The binder covers a largely helical surface on an ABM domain-containing protein from Gammaproteobacteria. Helical stretches and their adjoining loops present a patch of alanine, proline, leucine and isoleucine side chains, interspersed with polar serine, threonine and glutamine.

Target sequence: MEQVIEMVSFKLIEGTSAQTYIAASEQSQAFVASQPGFLYRSLSHDAASDSWTDVVYWQDMEAAKKAGEQFKSHADCQPLMALIEPNSVDMRHQLIKMSSCNS

The binder is a nanobody (VHH), with the starting sequence: EVQLVESGGGLVQPGGSLRLSCAASGFTSDDGIYSWVRQAPGKGLEWVATIIEKLGLIDYVDSVKGRFTISRDNAKKSLYLQMNSLRAEDTAVYYCAKREFDEGGKSYRGQGTLVTVSS

Computed backbone of the complex, before any changes:
Amino acid sequence: MEQVIEMVSFKLIEGTSAQTYIAASEQSQAFVASQPGFLYRSLSHDAASDSWTDVVYWQDMEAAKKAGEQFKSHADCQPLMALIEPNSVDMRHQLIKMSSCNS
Amino acid sequence: EVQLVESGGGLVQPGGSLRLSCAASGFTSDDGIYSWVRQAPGKGLEWVATIIEKLGLIDYVDSVKGRFTISRDNAKKSLYLQMNSLRAEDTAVYYCAKREFDEGGKSYRGQGTLVTVSS
């Protein structure tokens, strides 16, 4: 099965510092890393637009979808989602057609 | 009926201290993202401090670090802001705010309490 990139772009609610969001994201990582098919995750910030992007690589689309269903209800992930500004989320899942990572 | 009610504002001289309180009532859960925000005369809202007990996180805007302390007493369902070494630029209406953790979480803000720092 082809690997999947999950790209989630968003803004934070007013009054959330970068340090607060980074810490919340780190607390969710144990859950995310434990999901079947998890490969890699990175969190990035664009200062010009003040937007954030959480990128997760999955072994296939099924792994990505199953993890997403459980993410919404998991105790370690709920506070993270509460820090995200409603209606600012752009989520995409795309099939990886070329990658330079050989692991 | 959910409510956030601020108190403790007043007139204080520069260098003085005040303690703001916010009583929360009517919420089904005491968990959430608790914040203080303020609005100076003629200006927009400015975030001041946030406490998220579930994550063990406390954060402040740079201009108040070392001078203000946010805290919460869950038994009293109250949020506090201890303000020390007050400056004229701290003059504002201070609002207590809460955002719930639920999917689609709601945000609530009180009516505000006025803090005036003046000689």
């Amino acid at each position: 099965m082809e690997q999947v990139i999950e790209m989630v772009s968003f803004k934070l609610i007013e009054g959330t510092s970068a340090q607060t969001y980074i810490a919340a994201s780190e607390q969710s990582q144990a859950f995310v890393a434990s999901q079947p098919g998890f490969l890699y995750r990175s969190l990035s910030h664009d200062a010009a637009s003040d937007s954030w992007t959480d990128v997760v690589y999955w072994q296939d689309m099924e792994a990505a979808k199953k993890a997403g269903e459980q993410f919404k209800s998991h105790a370690d992930c709920q506070p993270l989602m509460a820090l995200i500004e409603p209606n600012s989320v752009d989520m995409r899942h795309q099939l990886i057609k070329m990658s330079s990572c050989n692991s | 009926e959910v409510q956030l009610v601020e108190s403790g504002g007043g007139l204080v001289q520069p260098g003085g201290s005040l303690r703001l309180s916010c009583a929360a009532s009517g919420f089904t859960s005491d968990d959430g993202i608790y914040s203080w925000v303020r609005q100076a005369p003629g200006k927009g809202l400015e975030w001041v401090a946030t406490i998220i007990e579930k994550l063990g996180l406390i954060d402040y805007v740079d201009s108040v670090k070392g001078r203000f302390t946010i805290s919460r007493d869950n038994a009293k369902k109250s949020l506090y802001l201890q303000m020390n070494s007050l400056r004229a630029e701290d003059t504002a209406v201070y609002y207590c705010a809460k955002r719930e953790f639920d999917e689609g979480g709601k945000s609530y803000r009180g009516q505000g309490t006025l803090v005036t720092v003046s000689s």

All structures and binding outcomes described here come from computation, not from measurement. Residues are numbered sequentially along each chain, not by an antibody scheme, and belong to the binder unless identified as the target's. The starting design meets the target through Ile33 in CDR1, framework Trp47, Ile52, Lys54, Leu55, Leu57 and Asp59 in CDR2, and Arg99 and Phe101 in CDR3. It serves as the first lead, and each design is made from, and compared with, the current lead.

## Design 1: Asp59 to Arg

Asp59, in CDR2, forms hydrogen bonds with target Ser17 and Thr20. When it becomes Arg, computed binding goes down sharply, and the mutation is discarded. The variant cannot be placed reliably on the target. A long, positive side chain probably cannot replace a short carboxylate as an acceptor for these hydroxyls.

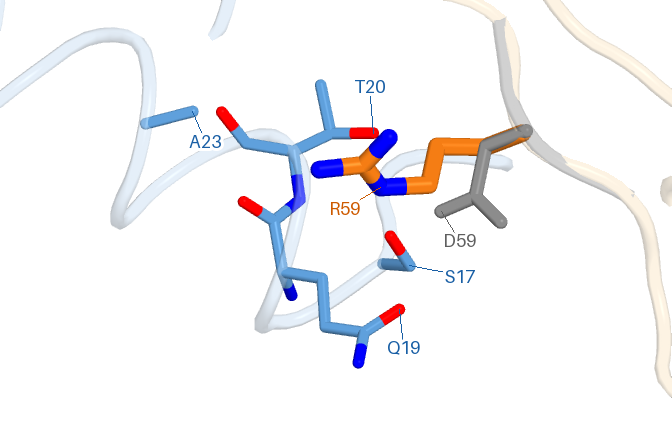
Asp59 to Arg, overlaid on the lead's pose, with the old side chain gray, the new one orange, and target Ser17, Gln19, Thr20 and Ala23 blue. Throughout, dashed lines are the polar contacts of just the one model drawn; only those that persist from model to model count as bonds in the text.

## Design 2: Arg99 to Val

Arg99 of CDR3, here changed to Val, lies against target Ile13 and Pro86 and hydrogen-bonds to the target backbone at Ala82 and Ile84. The design is a far poorer predicted binder. No dependable complex emerges, plausibly because valine has neither the reach nor the side-chain donors to engage backbone carbonyls.

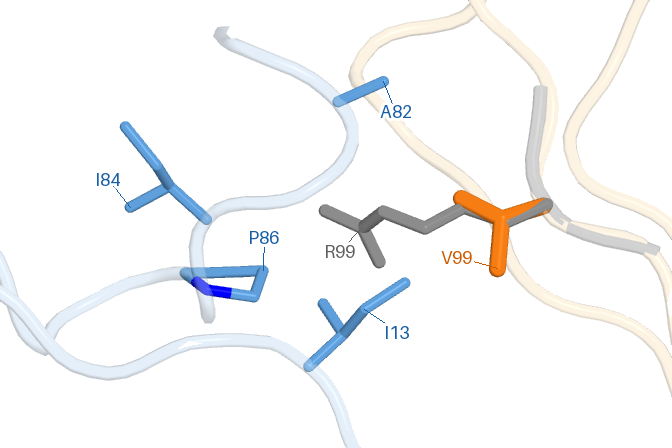
Arg99 to Val, overlaid on the lead's pose, with target Ile13, Ala82, Ile84 and Pro86.

## Design 3: Ile33 to Thr

In CDR1, Ile33 rests on target Ala82 and Leu83. With Thr in its place, predicted affinity is much lower. The binding geometry becomes uncertain, but a smaller, more polar residue seems ill suited to this hydrophobic spot.

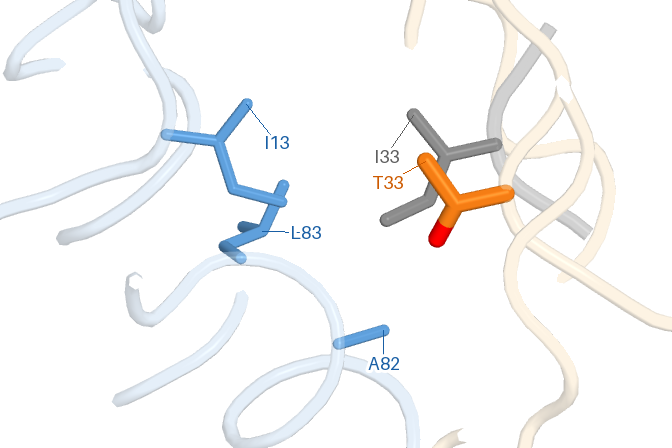
Ile33 to Thr, with target Ile13, Ala82 and Leu83.

## Design 4: Leu55 to His

Leu55 in CDR2 nestles against target Ala24, Gln27 and Pro79, with a backbone hydrogen bond to that glutamine. Mutation to His is expected to reduce affinity greatly. The new contacts cannot be assigned with confidence; a flat, polar ring may fit badly where an aliphatic side chain spans the helices.

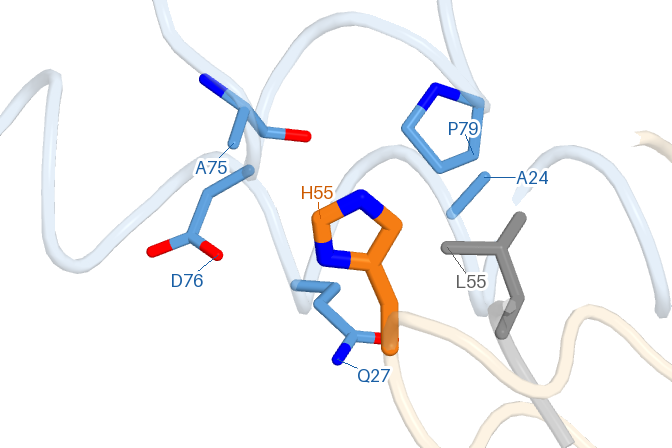
Leu55 to His, with target Ala24, Gln27 and Pro79 among the residues shown.

## Design 5: Asp102 to Gly

Asp102 in CDR3 makes no consistent contact with the target. On mutation to Gly, computed binding goes up, and this design becomes the current lead.

The backbone of Gly102 now hydrogen-bonds to the backbone of target Gln78. On either side, Phe101 gains contact with target Gln78 and Glu103 with target Met81, although Arg99 loses touch with target Pro86. The small size and conformational freedom of glycine probably let the loop settle closer to the helix.

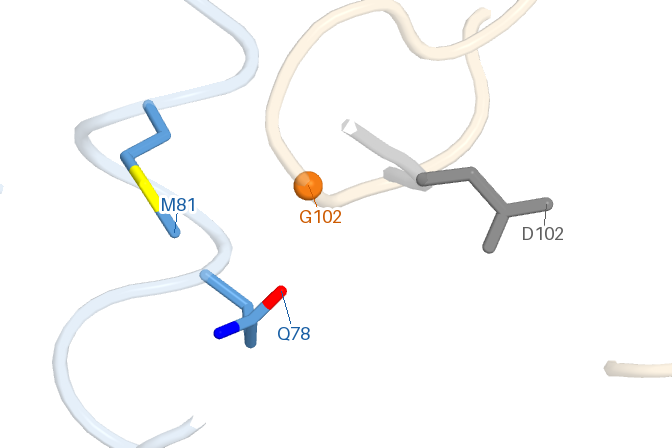
Asp102 to Gly, with target Gln78 and Met81.

## Design 6: Gly102 to Pro

Pro replaces Gly102, whose main chain bonds to that of target Gln78. The variant is predicted to bind worse, so Gly stays. Proline touches target Gln78, Met81 and Ala82, and Leu57 meets target Ala23, but the hydrogen bond is gone. Proline is rigid and lacks an amide hydrogen, and its added packing apparently does not make up for the lost bond.

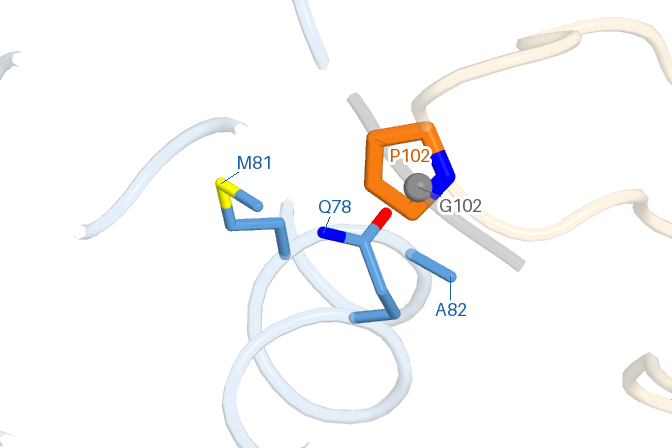
Gly102 to Pro, with target Gln78, Met81 and Ala82.

## Design 7: Ile33 to Leu

Ile33, in contact with target Ala82 and Leu83, is exchanged for its isomer Leu. Computed binding falls steeply. Leu33 keeps only the contact with target Leu83; elsewhere, Glu103 leaves target Met81 while Leu57 gains target Ala23. Since hydrophobicity hardly changes, the shape of the side chain appears to matter here.

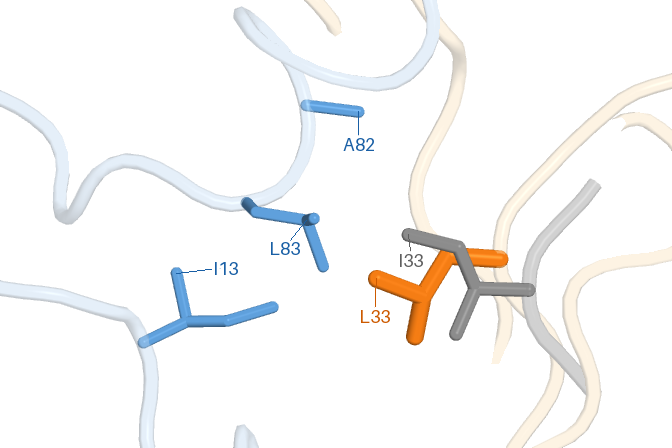
Ile33 to Leu, with target Ile13, Ala82 and Leu83.

## Design 8: Lys54 to Arg

Lys54 in CDR2 leans on target Pro79. Changing it to Arg leaves predicted affinity about the same, and the current lead retains Lys. Arg54 keeps that contact, adds packing and a backbone hydrogen bond with target Gln27, and bonds to the backbone of target Ala75. These richer contacts do not explain the unchanged outcome.

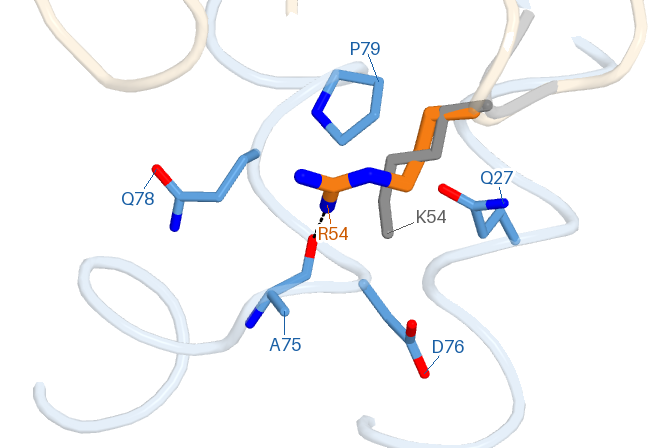
Lys54 to Arg, with target residues including Gln27, Ala75 and Pro79.

## Design 9: Leu55 to Arg

In the current lead, Leu55 sits among target Ala23, Ala24, Gln27 and Pro79. The Arg variant is predicted to bind far worse. It has no well-defined placement, and, as with histidine, the likely difficulty is a polar group of the wrong shape in a mostly nonpolar site.

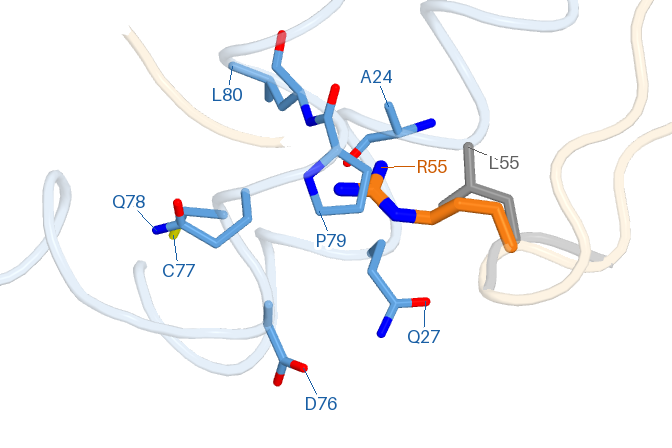
Leu55 to Arg, overlaid on the lead's pose, with target residues including Ala24, Gln27 and Pro79.

## Design 10: Asp59 to Thr

Asp59, hydrogen-bonded to target Ser17 in the current lead, becomes Thr. Predicted affinity is far lower, and the modelled complex is too uncertain to interpret. Threonine can form hydrogen bonds, but its neutral hydroxyl presumably lacks the reach and accepting strength of the carboxylate.

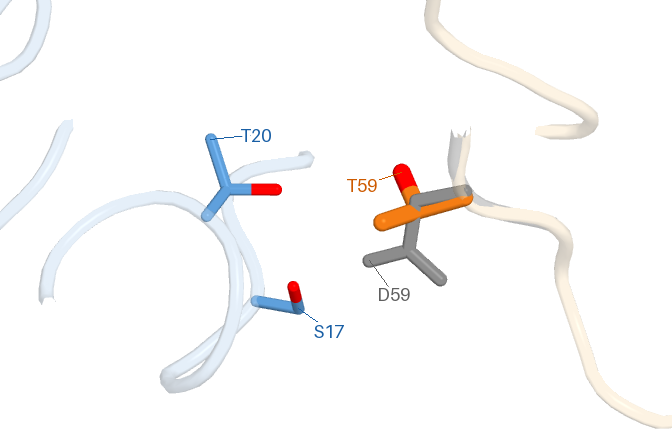
Asp59 to Thr, overlaid on the lead's pose, with target Ser17 and Thr20.

## Design 11: Glu103 to Asp

Glu103 in CDR3 lies against target Met81, and mutation to Asp shortens it while preserving its charge. The result is a poorer predicted binder. Asp103 only grazes the methionine, although Lys54 gains a backbone hydrogen bond to target Gln27 and Leu57 reaches target Ala23. The deleted methylene probably supplies useful reach and nonpolar surface.

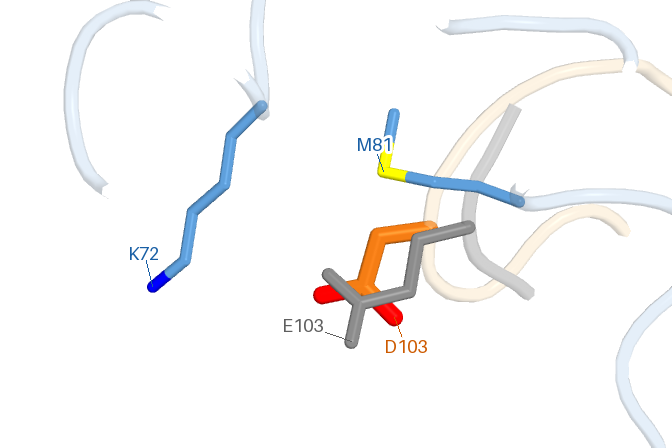
Glu103 to Asp, with target Lys72 and Met81.

## Design 12: Ile33 to Val

Val trims a carbon from Ile33, which covers target Ala82 and Leu83. Computed binding goes down. Val33 makes only glancing contact with those residues, while Ile52, Arg99 and Phe101 pick up target Leu83, Pro86 and Ala82, respectively. Valine remains both nonpolar and beta-branched, which may explain why the loss is milder than with Thr or Leu.

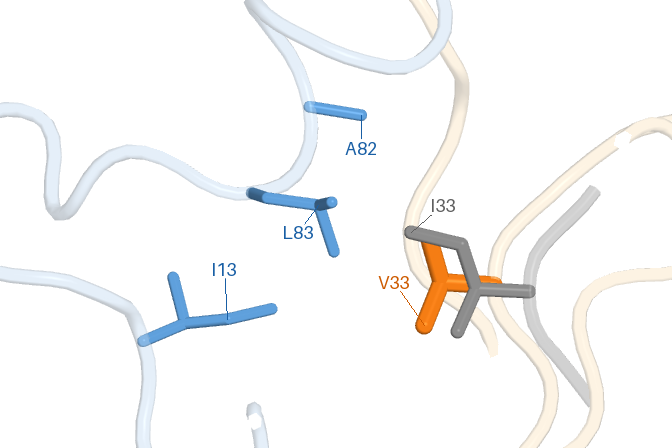
Ile33 to Val, with target Ile13, Ala82 and Leu83.

## Design 13: Gly102 to Gln

Gly102, with its backbone bond to target Gln78, is changed to Gln. This mutation is expected to reduce affinity. Gln102 finds no lasting partner, Phe101 loses target Gln78 and Glu103 loses target Met81, though Ile52 and Leu57 gain contacts. Restoring a side chain seems to undo the close approach of CDR3.

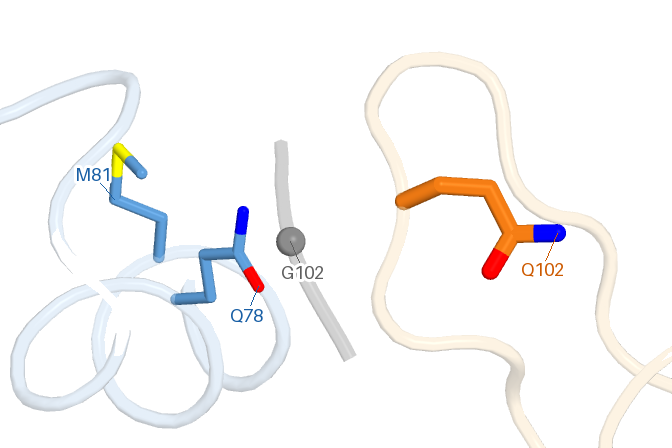
Gly102 to Gln, with target Gln78 and Met81.

## Design 14: Asp59 to Gln

Gln takes the place of Asp59, the hydrogen-bond partner of target Ser17. The design is predicted to bind much worse, and its position on the target is unresolved. A longer, neutral amide apparently cannot reproduce the charge and geometry of aspartate.

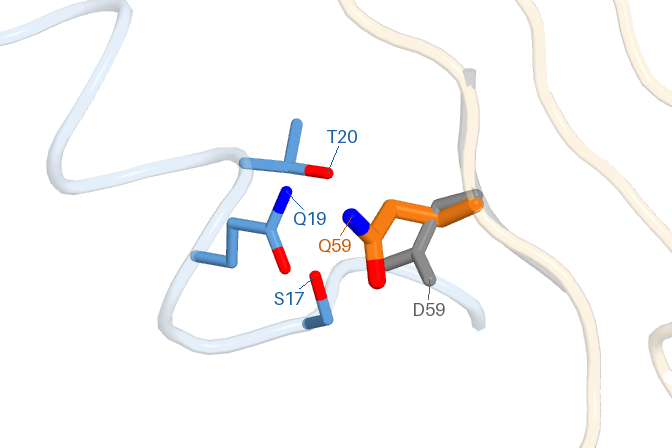
Asp59 to Gln, overlaid on the lead's pose, with target Ser17, Gln19 and Thr20.

## Design 15: Asp59 to Ile

The same Asp59, bonded to target Ser17, is mutated to the hydrophobic Ile. Computed binding drops by a large margin. No trustworthy arrangement is found, but an isoleucine side chain cannot hydrogen-bond and would probably leave the target hydroxyl without a partner.

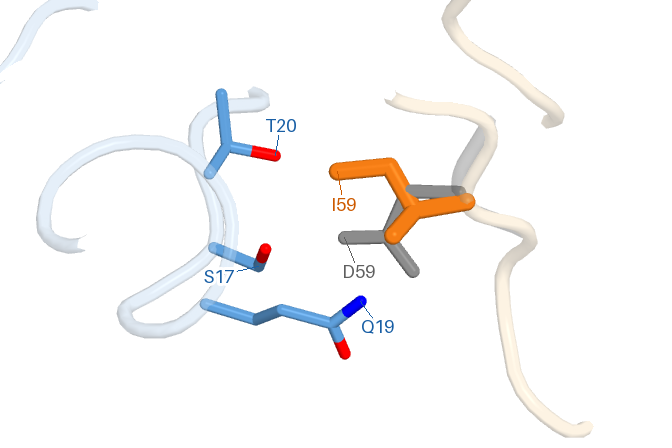
Asp59 to Ile, overlaid on the lead's pose, with target Ser17, Gln19 and Thr20.

## Design 16: Glu103 to Phe

Glu103, which touches target Met81, is replaced by Phe. Predicted affinity is higher, and the design becomes the current lead, carrying both Gly102 and Phe103.

The ring keeps contact with target Met81 and extends to target Pro86 and Val89, while Gly102 adds a main-chain hydrogen bond to the backbone of target Ala82. An aromatic ring likely suits this hydrophobic patch better than a carboxylate does, and may also steady the neighbouring backbone.

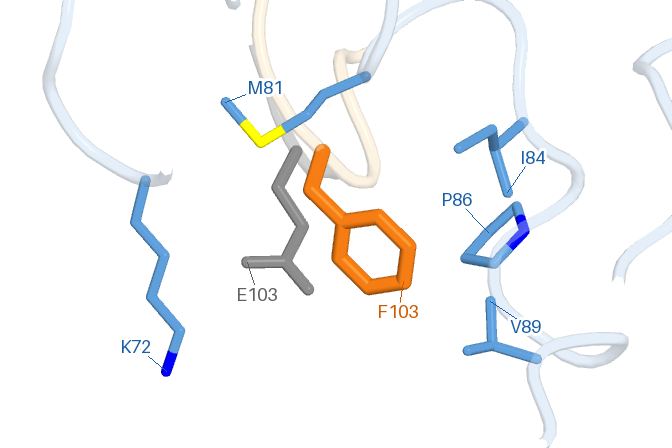
Glu103 to Phe, with target residues including Met81, Pro86 and Val89.

## Design 17: Gly102 to Asp

Gly102, now bonded to the target backbone at Gln78 and Ala82, is returned to its original Asp. This is a much poorer predicted binder, and Gly is kept. Asp102 merely brushes target Gln78 and the backbone bonds disappear, though Leu57 gains target Ala23. Phe103 therefore does not seem to remove the need for glycine beside it.

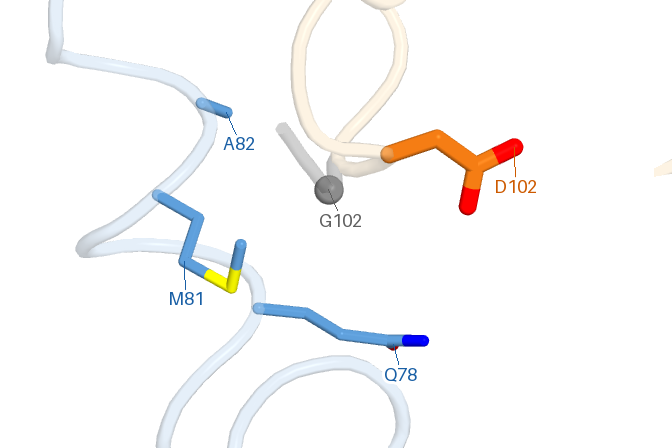
Gly102 to Asp, with target Gln78, Met81 and Ala82.

## Design 18: Phe103 to Tyr

Tyr adds a hydroxyl to Phe103, which rests on target Met81, Pro86 and Val89. Computed binding is essentially unchanged, so Phe remains. Tyr103 keeps these contacts, adds target Ile84 and hydrogen-bonds to the backbone of target Asn87. Meanwhile Ile33 loses target Ala82 and Asp59 loses its bond to target Thr20, so gains and losses may cancel.

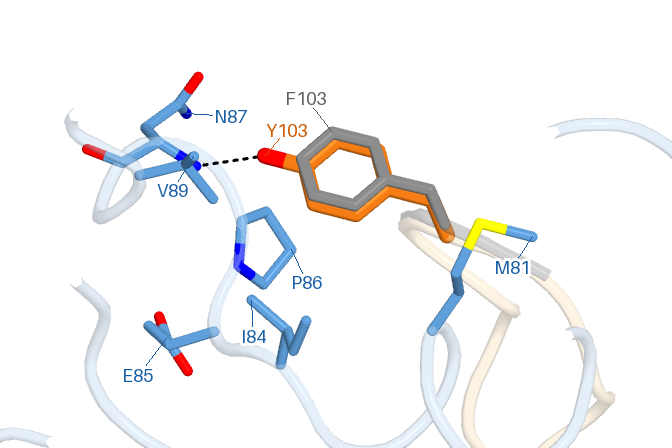
Phe103 to Tyr, with target residues including Met81, Ile84, Pro86, Asn87 and Val89.

## The final design and the preferences of the target

The best design overall is Design 16, which combines Asp102 to Gly with Glu103 to Phe. It is predicted to bind far better than the starting nanobody, with moderate confidence in the modelled interface.

Final sequence: EVQLVESGGGLVQPGGSLRLSCAASGFTSDDGIYSWVRQAPGKGLEWVATIIEKLGLIDYVDSVKGRFTISRDNAKKSLYLQMNSLRAEDTAVYYCAKREFGFGGKSYRGQGTLVTVSS

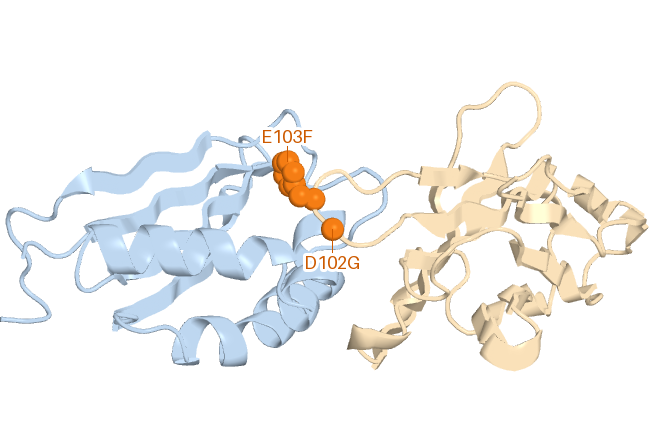
The final complex, with the target pale blue, the binder pale orange, and the side chains that differ from the start as orange spheres.

The predictions favor keeping Ile33, Leu55, Asp59 and Arg99 as the core of the interface. Position 33 prefers a nonpolar, beta-branched side chain long enough to cover target Ala82 and Leu83, and position 55 an aliphatic one against target Ala24, Gln27 and Pro79. Position 59 prefers a short carboxylate facing target Ser17 and Thr20, and position 99 a long hydrogen-bond donor that reaches the backbone of target Ala82. Further along CDR3, the predictions favor glycine at 102, allowing backbone to meet backbone, followed by Phe or Tyr at 103 over target Met81, Pro86 and Val89. Position 54 accepts either Lys or Arg. Trp47, Leu57 and Phe101 also touch the target, but their preferences are untested.

The same predictions argue against shrinking or rebranching Ile33, placing polar or charged groups at 55, replacing Asp59, shortening Arg99, adding a side chain at 102, or leaving an acidic residue at 103. Additional contacts alone do not guarantee higher predicted affinity; this surface appears to favor side chains whose shape and polarity match the patch they cover.